# Shaping a minibinder against a bacterial peptidylprolyl isomerase

The target is a bacterial peptidylprolyl isomerase, an enzyme that speeds cis–trans interconversion of peptide bonds preceding proline. The site is a largely hydrophobic pocket bordered by arginines and a tryptophan-bearing loop.

Target sequence: MALERWHHASDGGGLAPRWRVACILGVAVVAGCAGGDDPTADDAPAEPFTVRFETTKGPVDIEFVPEWSPLGAARVHELAEMGFWQGARIYRVNERYAQFGYSGTPALDSVWISAGLPDEPTRASNSRGTVSFARGGPGTRSAILFVNRSDNTNLDELPWNGVVGFPPVGRVVGGMEAIDDFHDGYGDEPMQWEDSIAAVGNAFLDRAYPALDSIGDVTIR

Starting binder, 66 residues: MSELEKIVEEIQKLLDRGLDAFEVIDVIYLMPGIDVPVYLKKENGKEYLYVKDDDGDIYYVEVPER

Computed backbone of the complex, before any changes:
Amino acid sequence: MALERWHHASDGGGLAPRWRVACILGVAVVAGCAGGDDPTADDAPAEPFTVRFETTKGPVDIEFVPEWSPLGAARVHELAEMGFWQGARIYRVNERYAQFGYSGTPALDSVWISAGLPDEPTRASNSRGTVSFARGGPGTRSAILFVNRSDNTNLDELPWNGVVGFPPVGRVVGGMEAIDDFHDGYGDEPMQWEDSIAAVGNAFLDRAYPALDSIGDVTIR
Amino acid sequence: MSELEKIVEEIQKLLDRGLDAFEVIDVIYLMPGIDVPVYLKKENGKEYLYVKDDDGDIYYVEVPER
Repeated sequence: MALERWHHASDGGGLAPRWRVACILGVAVVAGCAGGDDPTADDAPAEPFTVRFETTKGPVDIEFVPEWSPLGAARVHELAEMGFWQGARIYRVNERYAQFGYSGTPALDSVWISAGLPDEPTRASNSRGTVSFARGGPGTRSAILFVNRSDNTNLDELPWNGVVGFPPVGRVVGGMEAIDDFHDGYGDEPMQWEDSIAAVGNAFLDRAYPALDSIGDVTIR
Repeated sequence: MSELEKIVEEIQKLLDRGLDAFEVIDVIYLMPGIDVPVYLKKENGKEYLYVKDDDGDIYYVEVPER
């Protein structure tokens, strides 16, 4: 049986709403980013490159465009080369987005999910078929990507957590039908468990969300 | 500031820029590390977006009328 509780924010004001109201004076949370990845141009691709993601719904080809997001494209190239997304589940699918990026392997995620990139401006629109990094506050784009399943151009200049916009890094050039066919029966439900996804990986996802689609081989073309 | 207080403050900023409640819910999950569902509630002709912690405490903002 769940009980509702009320929290007074101060010394004695009576609050009597039927639903609980809690005001917590915040403790500043210092998010440390301790990734070993410095953004450099030495190994960064200068020209567009295509990554093929073999998925349980078929191959998806995404062209990544360094001109749009040089740091983001370099990160994608690095992760694709090492096979970071091989085995990843496509854990959030709704009408607007298909989101993936936790590798399914906690040891890999402990390195790369916290390895943020410096922010970049939005240089392409979040139209259907484009791919962008998810991110929290400043410098937190790391390894989580989403494919725009619809036109989401409101994201181009949307402020969130001190940063403006979600800059596209690429676009689907083949296999958009696979993106459209990803299992969406869980919708946004897995998002409440991101700590478990990071800490437990595919063992958690396979137990809680067994119908999710997954990424097999990832190859740079 | 607690993680849930930070979330509702960012929701307030999105509402202030004119997003509706569904637009807010769609974009908030583009932020890695959000571990809680965001709910929409109607009460007395008003709309609220809220999150709950494990103890059942509620953090909320009012959705402005359009």

All structures and outcomes here come from computed models of the complex, and none is measured. Each mutant is made from and compared with the reference, the best design so far. Replacements are always in the binder.

## The binder's loops and third strand

What do M1Y and G33Y do, when binder Met1 has no lasting partner and loop residue Gly33 hydrogen-bonds through its backbone to target Glu194?

Predicted affinity is essentially unchanged, and the starting design remains the reference. Tyr33 keeps the bond and meets target Leu25, while the binder shifts, gaining some contacts and losing another. Extra contact evidently need not help.

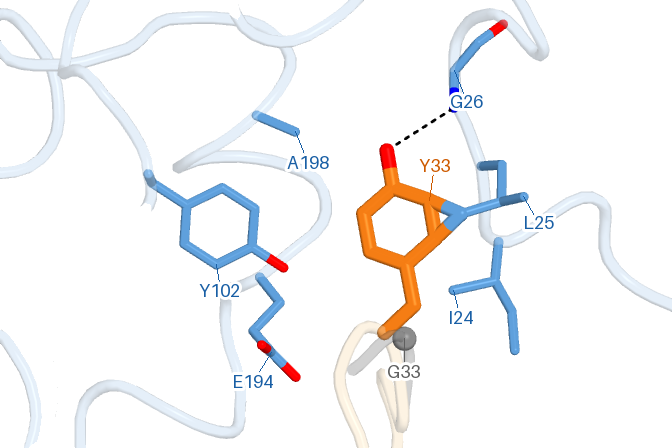
G33Y is shown near target Leu25 and Glu194, with the old residue gray, the new one orange and the target's residues blue. Dashes in these pictures mark polar contacts in a single prediction; some don't hold up in repeat predictions, and the text doesn't count them.

How about I25V with D57E, where binder Ile25 in helix 2 grazes target Arg92 and Asp57 in strand 3 rests against target His7?

The modelled interface improves, and this mutant becomes the reference. In a shifted pose, Val25 has no steady partner, while Glu57 adds a hydrogen bond to His7. Glutamate's longer reach may explain the gain, although neither replacement is tested alone.

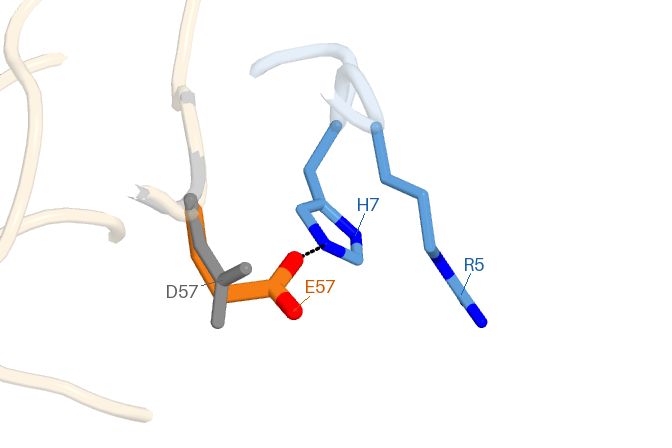
D57E appears beside target Arg5 and His7, with the old binder laid onto the new pose.

What follows from S2T and D35H, two loop replacements where binder Ser2 brushes target Leu15 and Asp35 lies near the like-charged target Asp195?

The mutant underperforms in silico and is dropped. It cannot be placed reliably on the target. Removing a charge repulsion would ordinarily help, so the contacts leave this result unexplained.

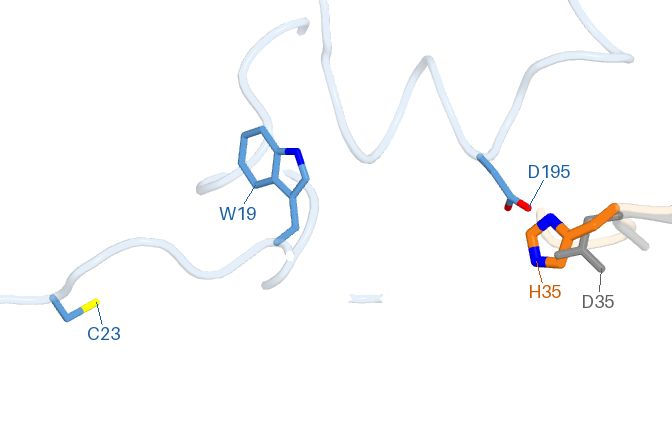
D35H is shown with target Trp19, Cys23 and Asp195.

## The binder's helices and second strand

Binder Glu3, in helix 1, touches target Trp19. Asp26, in helix 2, forms salt bridges with target Arg92 and Arg96, hydrogen-bonds to Asn94 and leans on Tyr97, though it sits near Asp188. What happens with E3R and D26L?

Predicted affinity is far lower, so the reference stands. No dependable binding pose emerges. Leucine cannot pair with the arginines, which is a likely cause, but E3R may contribute.

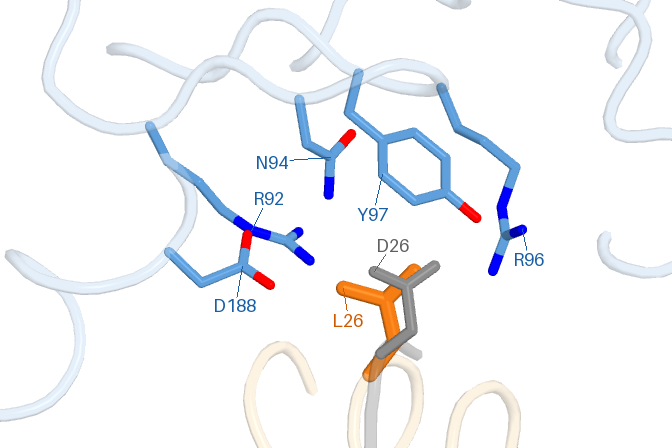
D26L is laid onto the earlier pose, among target Arg92, Asn94, Arg96 and Tyr97.

Does K52R matter, given that binder Lys52 in strand 2 forms a salt bridge with target Glu4?

The modelled interface deteriorates, and lysine stays. Arg52 holds no steady contact, and as the binder shifts, its Met31 leaves target Arg135 and Phe166, despite gains elsewhere. Since the charge is preserved, the side chain's shape or reach probably makes the difference.

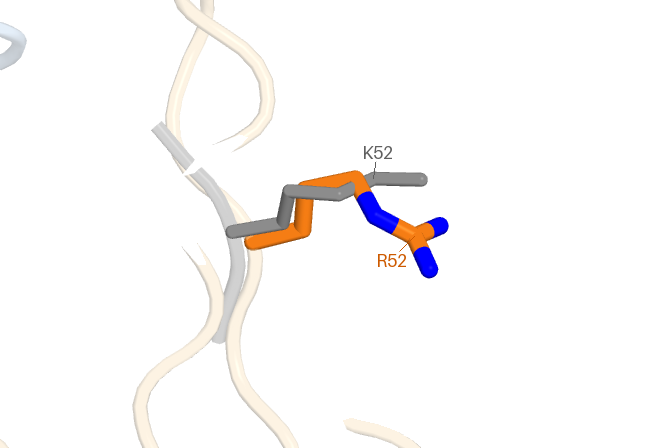
K52R is shown with the old binder laid onto the new pose and no target residue near enough to draw.

Binder Glu9, in helix 1, touches target Ala9. Leu30, in helix 2, sits in the pocket of target Tyr97, Phe146, Leu155 and Phe166, its backbone bonded to that of Arg135. How do E9Y and L30Y fare?

This mutant underperforms badly in silico and is discarded. Its placement is uncertain. Tyrosine may be too bulky and polar for the pocket, though the effect of E9Y cannot be separated.

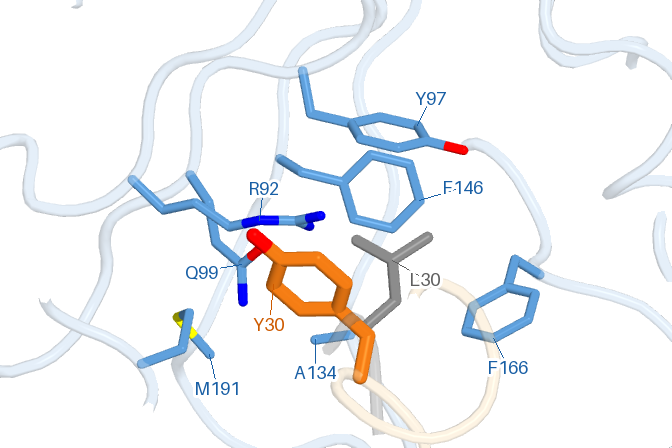
L30Y is laid onto the earlier pose, near target Tyr97, Gln99, Phe146 and Phe166.

What about I7V with D26Q, where binder Ile7 in helix 1 touches target Trp19 and Trp160, and Asp26 pairs with the target's arginines?

Predicted affinity is much lower, and neither replacement is kept. The model finds no convincing pose. Glutamine can hydrogen-bond but, like leucine, lacks a negative charge, suggesting that position 26 needs one. The smaller Val7 could also weaken packing.

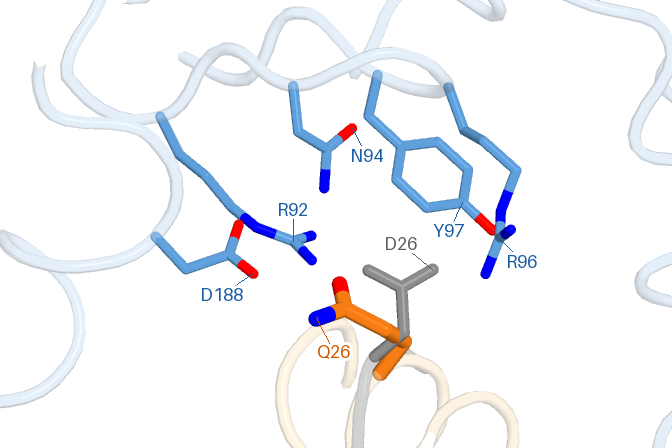
D26Q is laid onto the earlier pose, beside target Arg92, Asn94, Arg96 and Asp188.

## The target's N-terminal segment and pocket

What does V61K do in strand 3, where binder Val61 lies against target Ala9?

The modelled interface improves greatly, making this the reference. Lys61 lies against target Trp6, and the pose shifts so that binder Glu5 and Val8 meet target Leu3, with Val8 also reaching Trp6. Some contacts go, including the Lys52 salt bridge to target Glu4, which therefore seems dispensable here. Lysine's long hydrocarbon stem suits an aromatic ring and may help seat this segment against the binder.

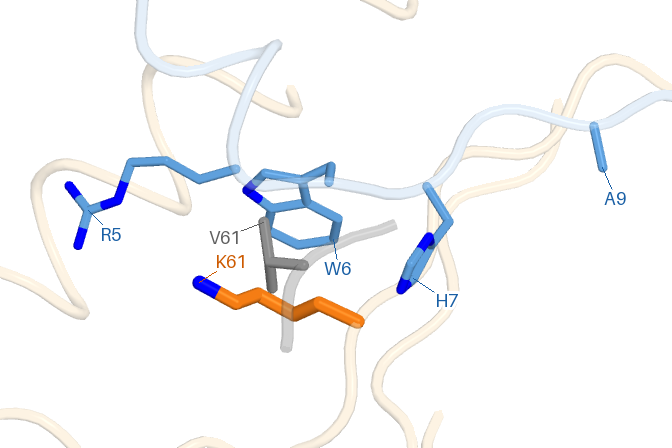
V61K is shown with target Arg5, Trp6, His7 and Ala9.

Binder Gln12, in helix 1, now touches target Ala2 and Arg5 and hydrogen-bonds to Trp6, while Leu30 still occupies the pocket. What comes of Q12A with L30A?

The mutant underperforms by a wide margin in silico and is set aside. It has no trustworthy pose. Alanine would leave much of the pocket empty and remove glutamine's hydrogen-bonding group, and either loss could matter.

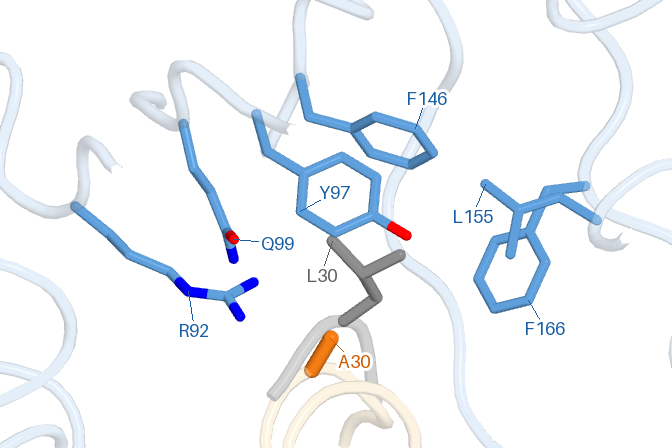
L30A is laid onto the earlier pose, among target Tyr97, Phe146, Leu155 and Phe166.

And L30E alone, replacing the same leucine amid the target's aromatic rings?

Predicted affinity is far lower, and leucine stays. The binder adopts a different pose, in which Glu30 has no lasting contact. Burying a charge in this pocket is probably too costly. Together with the tyrosine and alanine mutants, this points to a medium-sized hydrophobic side chain.

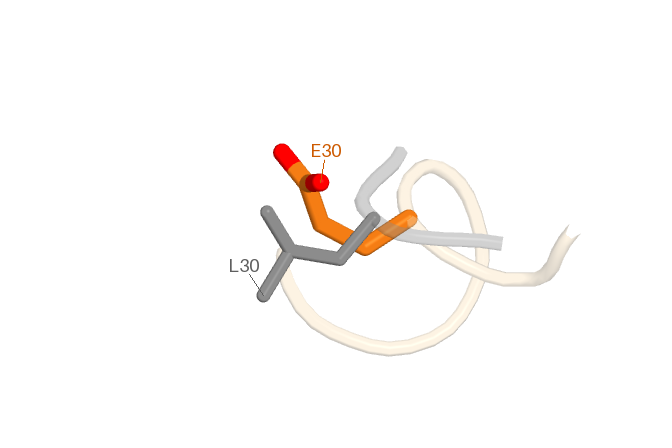
L30E is shown with the old binder laid onto the new pose and no target residue within drawing range.

What is the effect of I11W, when binder Ile11 in helix 1 contacts both Trp6 and Trp160 of the target?

The modelled interface deteriorates sharply, leaving the reference unchanged. No reliable arrangement is found. Another large ring system probably cannot fit beside these tryptophans.

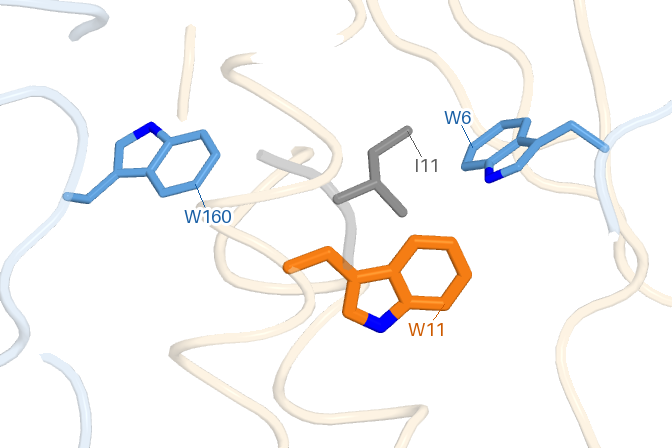
I11W appears with target Trp6 and Trp160.

How does L49F fare in strand 2, where binder Leu49 also touches target Trp6?

It underperforms heavily in silico and is not kept. Phe49 still meets Trp6, but the binder shifts, and its Ile11, Arg17 and Leu19 lose contacts with target Trp160, Glu157 and Leu158, respectively. The larger ring may displace the binder in a way that new contacts elsewhere cannot offset.

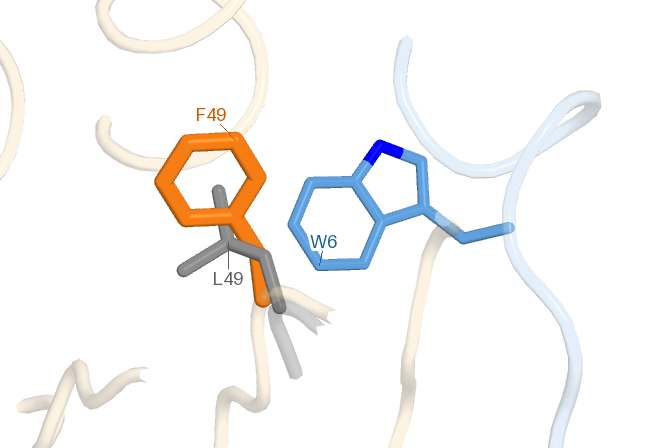
L49F is shown next to target Trp6.

## The pocket's rim and the target's Trp160 loop

Binder Leu19, in a loop, touches target Leu158. Tyr29, in helix 2, lies against target Arg92, Asp188 and Met191, its backbone bonded to Gln99. What do L19Y and Y29H bring?

The pair outperforms the reference in silico and is carried forward. Both new residues keep the old partners. Elsewhere, binder Glu23 gains a hydrogen bond to target Asn154 and Val27 meets target Leu155, while Arg17 loses its bond to target Glu157. Helix 2 may sit better, but neither replacement can take sole credit.

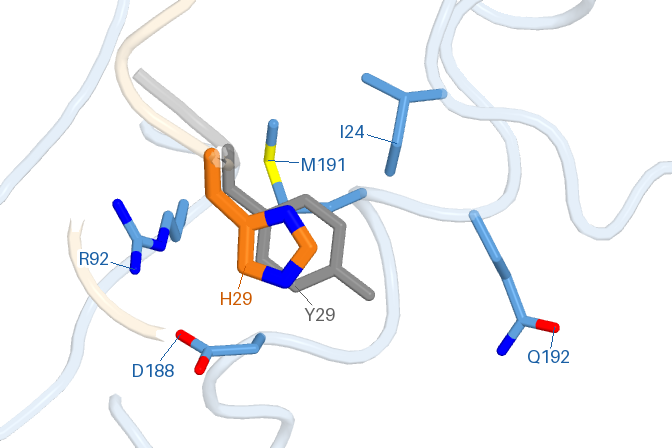
Y29H is shown among target Arg92, Asp188 and Met191.

What if Y19I and H29Y follow, with binder Tyr19 on target Leu158 and His29 on the pocket's rim?

Predicted affinity is lower, so Tyr19 and His29 remain. Both positions again keep their partners, and binder Pro32 gains target Ile144. These contacts do not account for the decline.

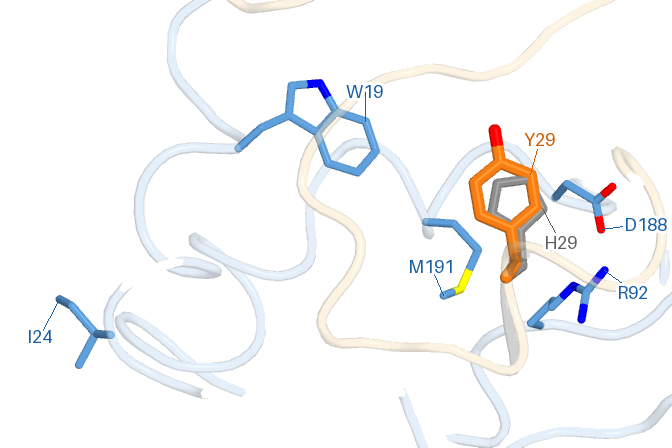
H29Y appears with target Trp19, Arg92, Asp188 and Met191.

Binder Glu10, in helix 1, rests on target Trp160 and Asn161 and hydrogen-bonds to the latter's backbone, whereas loop residue Asp35 only skims target Ile24. What results from E10Q with D35A?

The modelled interface deteriorates severely, and the mutant is dropped. Its pose is unresolved. Glutamine may accept the backbone hydrogen bond less well than glutamate, but both mutants lacking Asp35 underperform, so that residue could matter too.

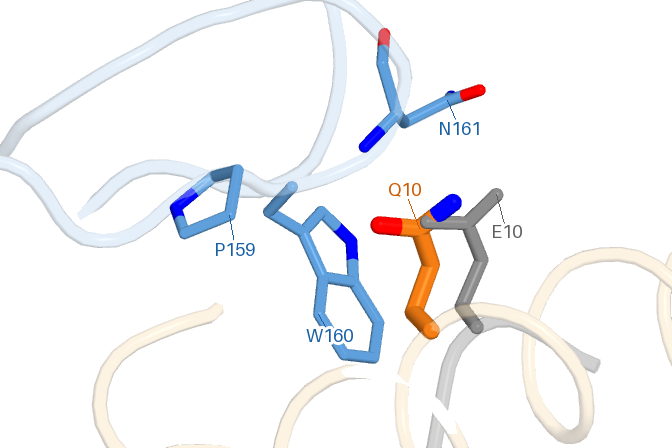
E10Q is shown beside target Pro159, Trp160 and Asn161.

## The whole interface

The best design carries L19Y, I25V, Y29H, D57E and V61K. It far outperforms the start in silico, and its interface is modelled with confidence.

Final sequence: MSELEKIVEEIQKLLDRGYDAFEVVDVIHLMPGIDVPVYLKKENGKEYLYVKDDDGEIYYKEVPER

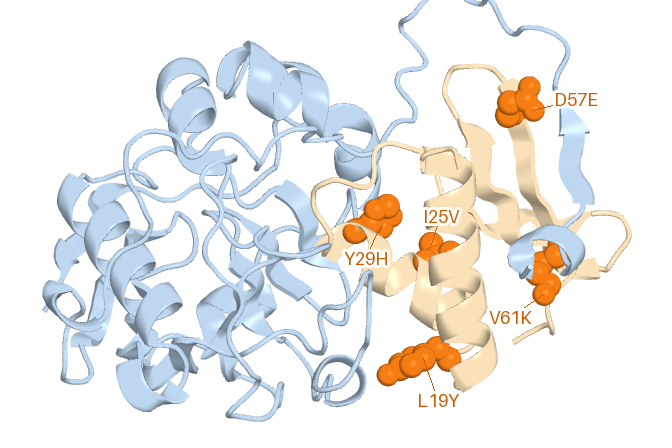
The final complex is shown with the target pale blue, the binder pale orange and side chains that differ from the start as orange spheres.

What does this target want from a binder? The predictions favor leucine at position 30 for the aromatic pocket and, less certainly, an acid at 26 facing target Arg92 and Arg96. Around target Trp6 they favor aliphatic Ile11 and Leu49, plus the long side chain of Lys61, the only replacement that helps when tested alone. They also prefer lysine to arginine at 52, which ends up paired with target Asp11.

Paired replacements lend weaker support to Glu10 and Tyr19 along the target's Trp160 loop, His29 at the rim, and Glu57, which finally hydrogen-bonds to target His8 and Ser10. The predictions argue against a negative charge at 30 and bulky rings at 11 or 49, and more tentatively against resizing Leu30 or removing the acids at 10, 26 and 35.